# Side-chain edits in a nanobody modelled against a DUF2384 protein

The target was a DUF2384 domain-containing protein from Alcaligenaceae.

Target sequence: MTESQRVSSIKAGLQTIWADAIKNAFEVSSPNMLVLMNLSSSTLERRRKSAQPLDLVASERLDRIASVALMAEGVFEDQEAAARWMSSSNVALGGDAPVMLCETELGARQVRRVLNALEWGGVV

Starting nanobody (both chains numbered sequentially): QVQLQESGGGLVQAGGSLRLSCAASGNISSFYSIGWYRQAPGKEREFVAGILRGLKLYADSVKGRFTISRDNAKNTVYLQMNSLKPEDTAVYYCAAIEDRSSPLYWGQGTQVTVSS

Co-folded model of the target and the binder:
Amino acid sequence: MTESQRVSSIKAGLQTIWADAIKNAFEVSSPNMLVLMNLSSSTLERRRKSAQPLDLVASERLDRIASVALMAEGVFEDQEAAARWMSSSNVALGGDAPVMLCETELGARQVRRVLNALEWGGVV
Amino acid sequence: QVQLQESGGGLVQAGGSLRLSCAASGNISSFYSIGWYRQAPGKEREFVAGILRGLKLYADSVKGRFTISRDNAKNTVYLQMNSLKPEDTAVYYCAAIEDRSSPLYWGQGTQVTVSS
């Protein structure tokens, strides 16, 4: 798949209801959720009421969170443990919560590295 | 175009259980998302539970009581609802996105009524 094809498939956008679901699953605060979505609270509410999808940036971030969370579920073999891990500040990640590091691809890469270390039986 | 058909609704006493089914056209194992929403009279439609890229997600109000699952061979998604409360009374809708370029498809809904 070319880089252009990947960009085109992401442009469809995720609905705000999936942002709400991720917020609830990983206990993301309302201010932090606005950071992830790069939106004001008034814009988010407007999109929710009109059923407008999130923009490319927000959709990529939510999609990335889902991808990393699935990896965590595979590592912990326990959905609740994975969700707790994703939402908790982590010393191995400089005190940040894994869910918030997924704001950027670089942050998500760091989260994946920690998950790989845990899979080898280490504590990180 | 995805077609969704809900079933399994009905009247149940508080504390009881129901299992909702959503039969889908197409191959649900490849769907980007599929899930359940509900709408009580006079209220906005709200998320209940869903599967996004295989990740199962739940609204806080149903965690620990409801379980979403899918049977790929039957192209069906289930919502097992336990410990039902009167506030769970609503029309429950199945909704899906086949791939990220697809619109959000909705079923017709199935009524769940929980009596006290």

All structures and effects of edits described here were computed, not measured.

## 1. S33Y/L52W/R100Y

The S33Y/L52W/R100Y variant was predicted to bind far worse than the starting design. Ser33 in CDR1 and Leu52 in CDR2 had both rested against the target's Trp18, while Arg100 in CDR3 lay at the margin. The variant could not be placed reliably. Larger rings may have crowded Trp18, but no single edit could be blamed.

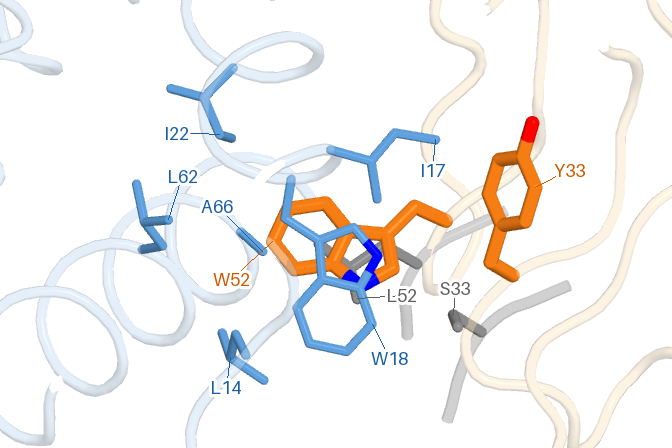
L52W and S33Y near target Leu14, Trp18, Ile22 and Ala66, with old side chains gray, new ones orange and target residues blue. Only one of the repeated predictions is pictured each time, with dashes for its possible hydrogen bonds; some don't hold up in repeat predictions, and the text doesn't count them.

## 2. G54V

The predicted change in binding for G54V was a large decrease. Gly54 in CDR2 had only grazed the target's Leu70, and valine left no dependable pose. This turn may require the small size or backbone freedom of glycine.

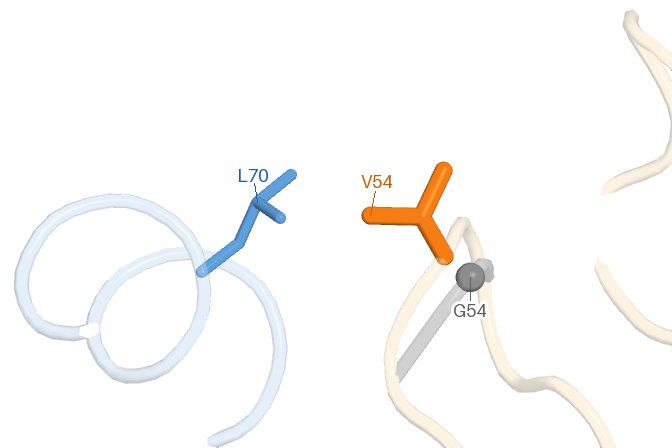
G54V beside target Leu70.

## 3. S33T/K56T/L57I

In a word, the prediction for S33T/K56T/L57I was better, and the variant became the running best. Thr33 stayed against target Trp18, and Ile57 in CDR2 against Trp18 and Ala21. Thr56 kept the backbone hydrogen bond to target Gln79 and added one through its side chain. Elsewhere, binder Tyr37 gained a hydrogen bond to Trp18, and binder Leu104 met target Gln15. These modest changes may have refined the fit, although their contributions could not be separated.

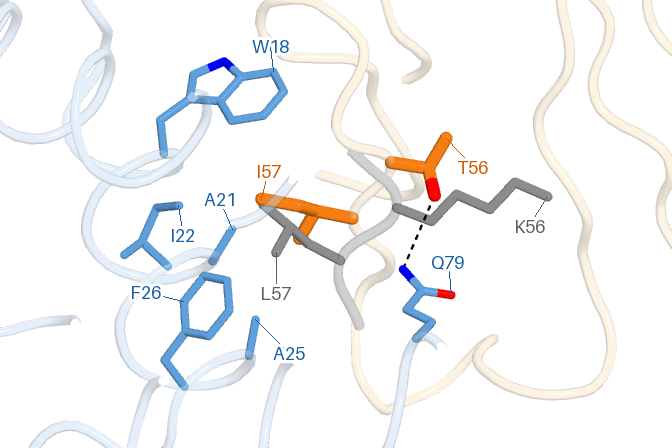
L57I and K56T with target Trp18, Ala21, Ile22 and Gln79.

## 4. R53G

Due to R53G, the modelled interaction was reinforced, and the edit was carried forward. Arg53 in CDR2 had formed a salt bridge with the target's Asp63, whereas glycine merely brushed target Leu70. The lost contact did not explain the gain. Possibly the loop settled more easily without a long, charged side chain.

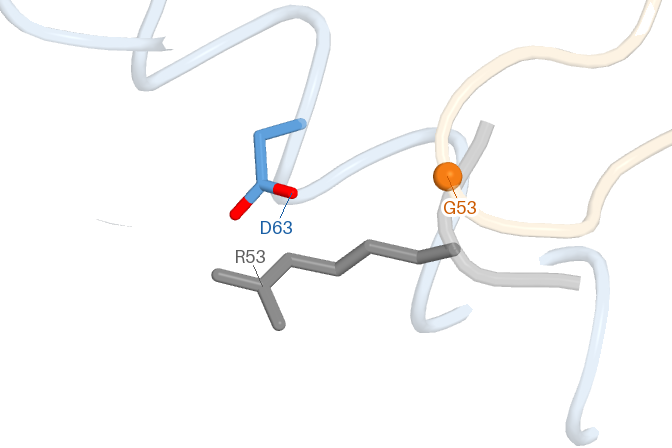
R53G beside target Asp63.

## 5. I34V

The I34V variant was predicted to bind worse than the running best and was set aside. Both isoleucine and valine at this CDR1 position made only marginal contact with target Trp18, so the contacts offered no explanation.

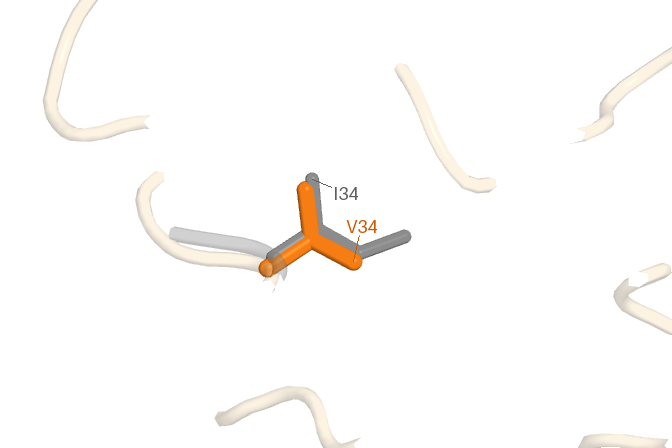
I34V, with no target residue close enough to be drawn.

## 6. G54S/I57D

For G54S/I57D, predicted binding showed a large decrease, and no reliable pose emerged. Binder Ile57 had covered the target's Trp18, Ala21 and Ile22, a nonpolar helical surface where burying aspartate would probably be costly. However, the variant also lacked Gly54, whose replacement had been damaging in round 2, so either edit could have been responsible.

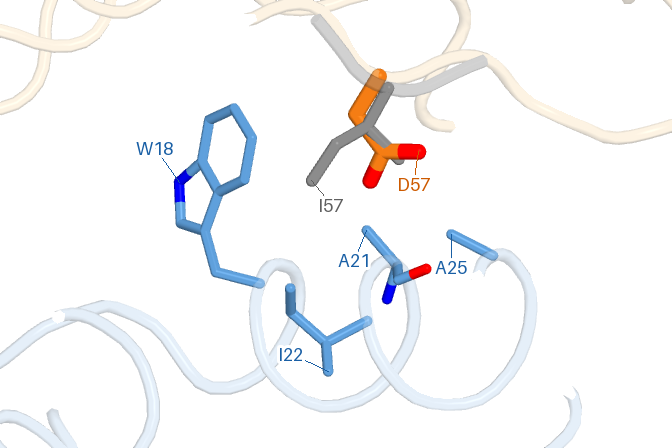
I57D, laid onto the earlier pose, with target Trp18, Ala21, Ile22 and Ala25.

## 7. I97P

The computed verdict on I97P was an improvement, making it the running best. Ile97 in CDR3 had leaned on the target's Gln15, but proline held no lasting contact, and binder Leu52 also lost touch with target Leu14. These losses did not account for the result. Proline restricts the backbone and may have steadied a favorable CDR3 shape.

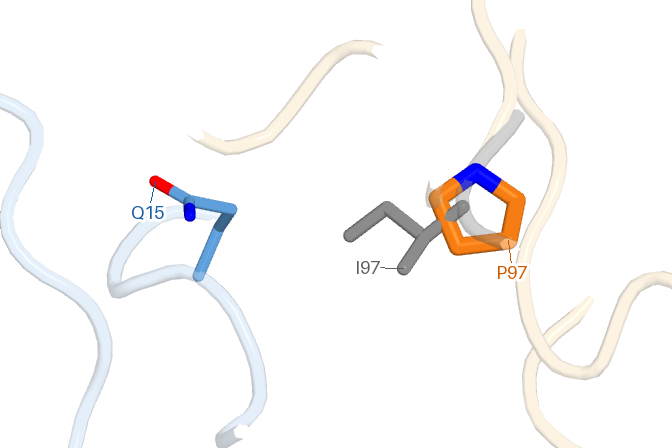
I97P near target Gln15.

## 8. S30D

S30D left the modelled interaction essentially undisturbed and was not retained. Ser30 in CDR1 had skimmed the target's Met1 and Gln5, while aspartate lay against Gln5 and hydrogen-bonded to it. At the interface edge, such a bond may do little more than replace one with water.

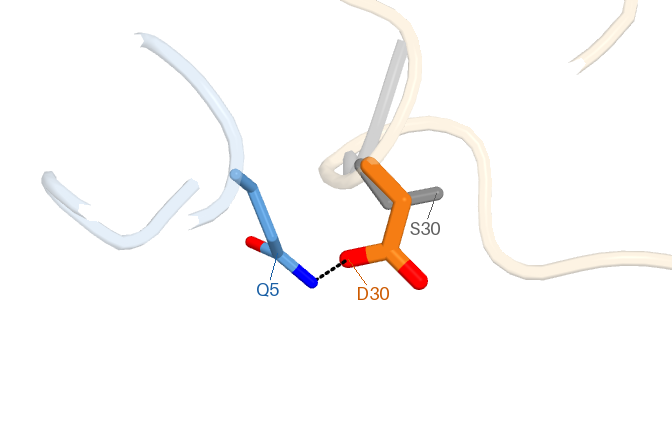
S30D beside target Gln5.

## 9. Y32L

The Y32L variant was expected to bind about as well as the running best, which kept its tyrosine. Tyr32 in CDR1 had contacted target Met1, Arg6, Ser9, Leu14 and Asp63, with a hydrogen bond to the last. Leucine retained Met1, Arg6 and Ser9, while binder Leu52 regained Leu14. The hydrogen bond thus appeared dispensable, perhaps because neighboring packing compensated.

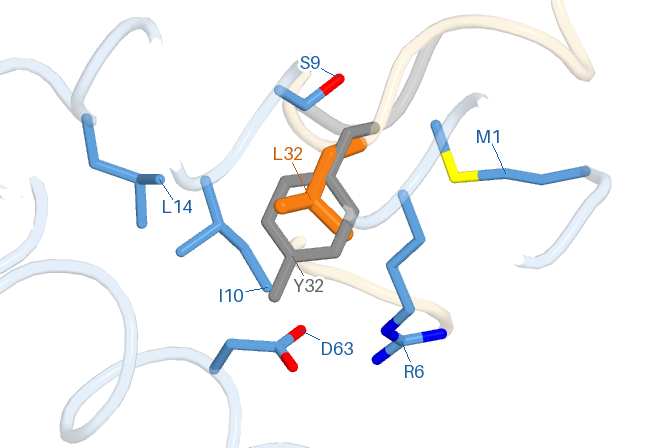
Y32L among target Met1, Arg6, Ser9, Leu14 and Asp63.

## 10. T33L/I51T/Y58R

The predicted effect of T33L/I51T/Y58R was a large loss of binding. Leu33 still met target Trp18, and Thr51 in CDR2 remained as peripheral to it as isoleucine had been. Arg58, also in CDR2, hydrogen-bonded to target Gln79, which tyrosine had scarcely reached. The contacts did not explain the loss; crowding at position 33 or weaker support beneath CDR2 were possibilities.

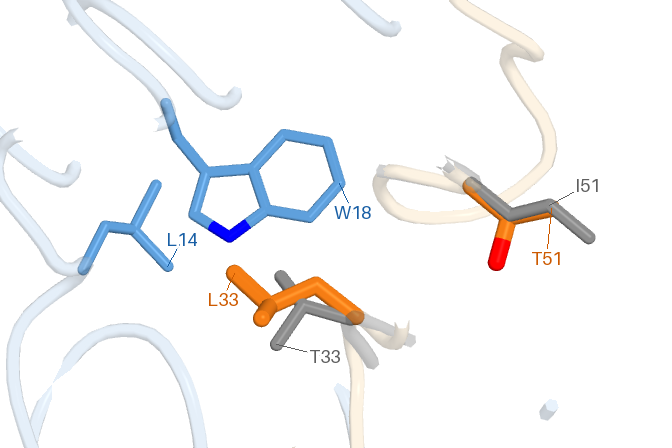
T33L and I51T near target Leu14 and Trp18.

## 11. S29N

Summed up, the prediction for S29N was neutral, and the running best stood. Asparagine turned a faint CDR1 contact with target Met1 into a hydrogen bond to its backbone. Chain ends are often mobile, which may have limited the value of this bond.

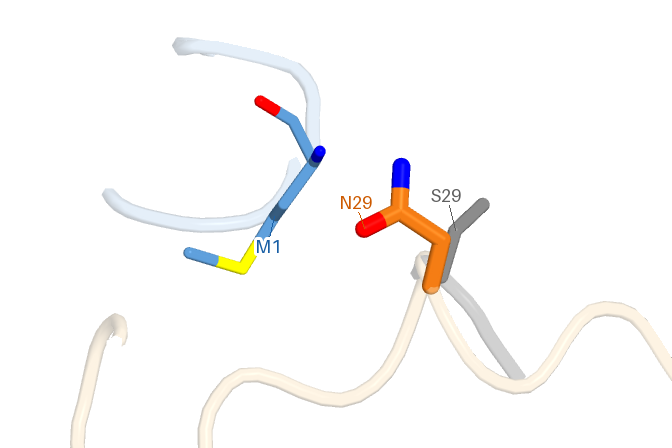
S29N beside target Met1.

## 12. G53K

Due to G53K, the modelled interaction was undermined, so glycine stayed. Lysine restored the salt bridge to target Asp63, and binder Leu52 recovered Leu14, but the lysine also pressed against the target's positively charged Arg6. Both arginine and lysine had now fared worse than glycine here, suggesting that the salt bridge did not repay the cost of accommodating a long, positive side chain.

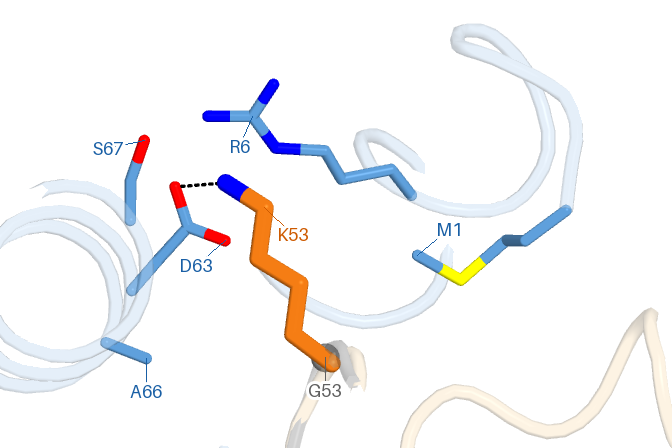
G53K with target Arg6, Asp63 and Ala66.

## 13. L52E

The L52E variant was predicted to bind far worse than the running best and gave no trustworthy pose. Binder Leu52 had nestled among the target's Trp18, Ile22 and Ala66. Glutamate would have had to shed water there without an evident charge partner, so this isolated edit pointed to a need for nonpolar packing.

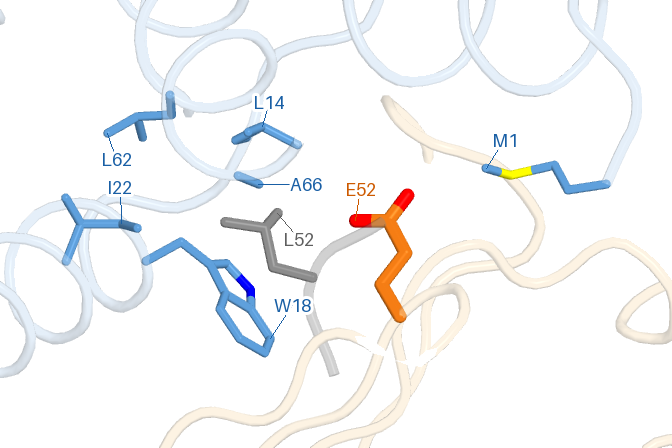
L52E, laid onto the earlier pose, with target Trp18, Ile22, Leu62 and Ala66.

## 14. A59Q

A59Q produced no appreciable change in predicted binding and was not kept. Ala59, at the end of CDR2, had been in slight contact with target Asn24. Glutamine found no consistent partner and probably faced solvent.

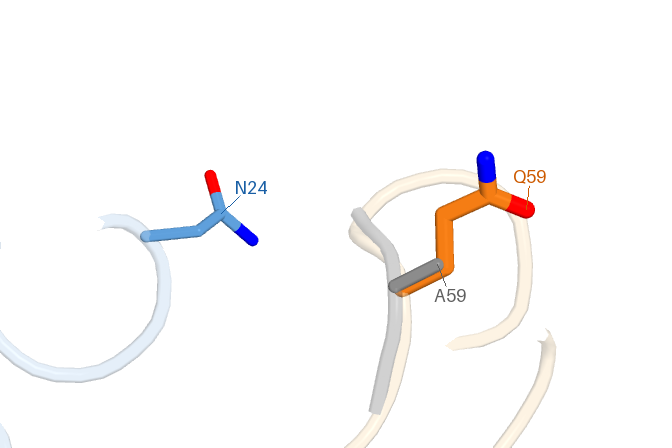
A59Q near target Asn24.

## 15. S30R/G50N/I51L

In brief, the prediction for S30R/G50N/I51L was far worse, and the complex could not be modelled with confidence. Binder Ser30 had lain near target Met1 and Gln5, and Gly50 and Ile51 of CDR2 at the fringe of Trp18. Asparagine may have needed space that glycine left for the target's ring, but the edits were not tested separately.

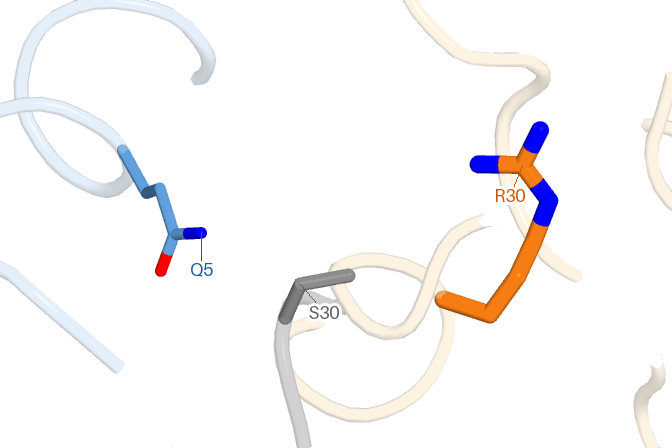
S30R, laid onto the earlier pose, beside target Gln5.

## 16. S30D/I34V

With S30D/I34V, the modelled interaction was largely undisturbed, and the running best remained. Binder Asp30 again hydrogen-bonded to target Gln5, and Val34 stayed marginal to Trp18. The penalty of round 5 was not apparent, although both Asp30 and Pro97 were now present.

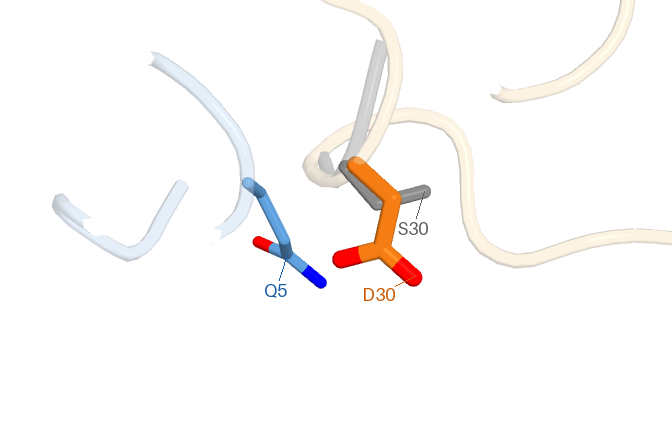
S30D next to target Gln5.

## 17. I34V/R100G

The I34V/R100G variant was predicted to bind better and became the running best. Binder Val34 still hardly reached target Trp18. Arg100 had rested on target Ala12, whereas Gly100 formed a backbone hydrogen bond to target Ser9, perhaps because CDR3 could approach more closely. Since earlier I34V variants had brought no gain, R100G was the likelier cause, though it was never tested alone.

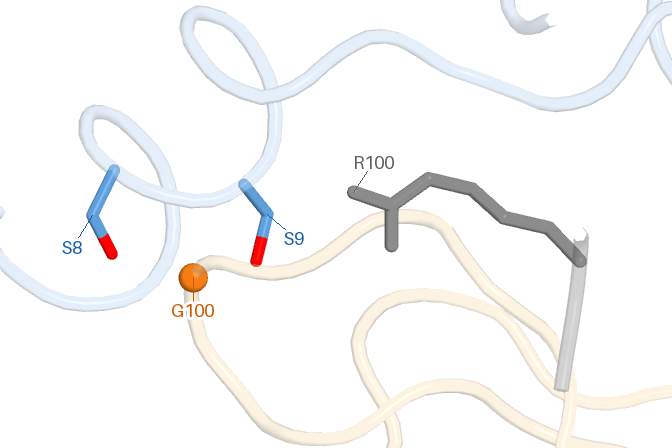
R100G near target Ser8 and Ser9, with the old binder laid onto the new pose.

## The resulting design and the target's preferences

The best design overall carried S33T/I34V/R53G/K56T/L57I/I97P/R100G. It had a confidently modelled interface and was predicted to bind far better than the start.

Final sequence: QVQLQESGGGLVQAGGSLRLSCAASGNISSFYTVGWYRQAPGKEREFVAGILGGLTIYADSVKGRFTISRDNAKNTVYLQMNSLKPEDTAVYYCAAPEDGSSPLYWGQGTQVTVSS

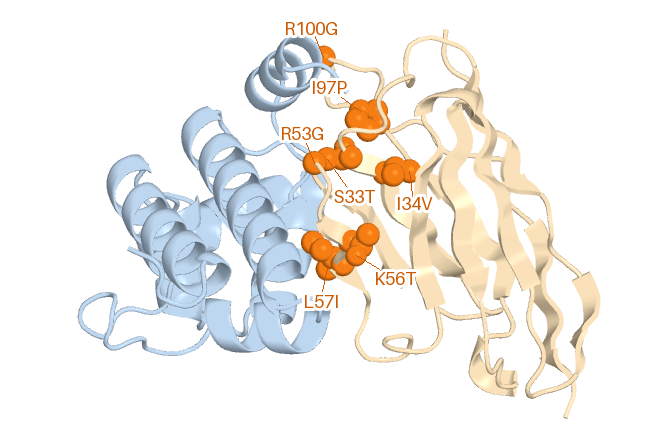
The final complex, with the target pale blue, the binder pale orange and side chains that differ from the start as orange spheres.

The predictions favored nonpolar coverage of the target's helical surface around Trp18. Binder Thr33, Phe47, Leu52 and Ile57 surrounded that residue, while Leu55 extended the patch to target Phe26, Ala66 and Ala69. Position 52 called for a hydrophobic side chain. Evidence for a small residue at 33 and an aliphatic one at 57 came only from combined edits, and positions 47 and 55 were never varied.

Around this core, binder Thr56 hydrogen-bonded to target Gln79, Asp60 to Asn24, and the backbones of Gly100 and Ser102 to Ser9 and Gln15, respectively. Binder position 32 accepted tyrosine or leucine against the target's N-terminal region. In the loops, the predictions favored glycine at 53 and 54, proline at 97 and, less certainly, glycine at 100.

They argued against charge at binder position 52, long positive side chains at 53 and valine at 54, and more tentatively against charge at 57 or added bulk around target Trp18. Extra hydrogen bonds from positions 29 and 30 brought no predicted benefit.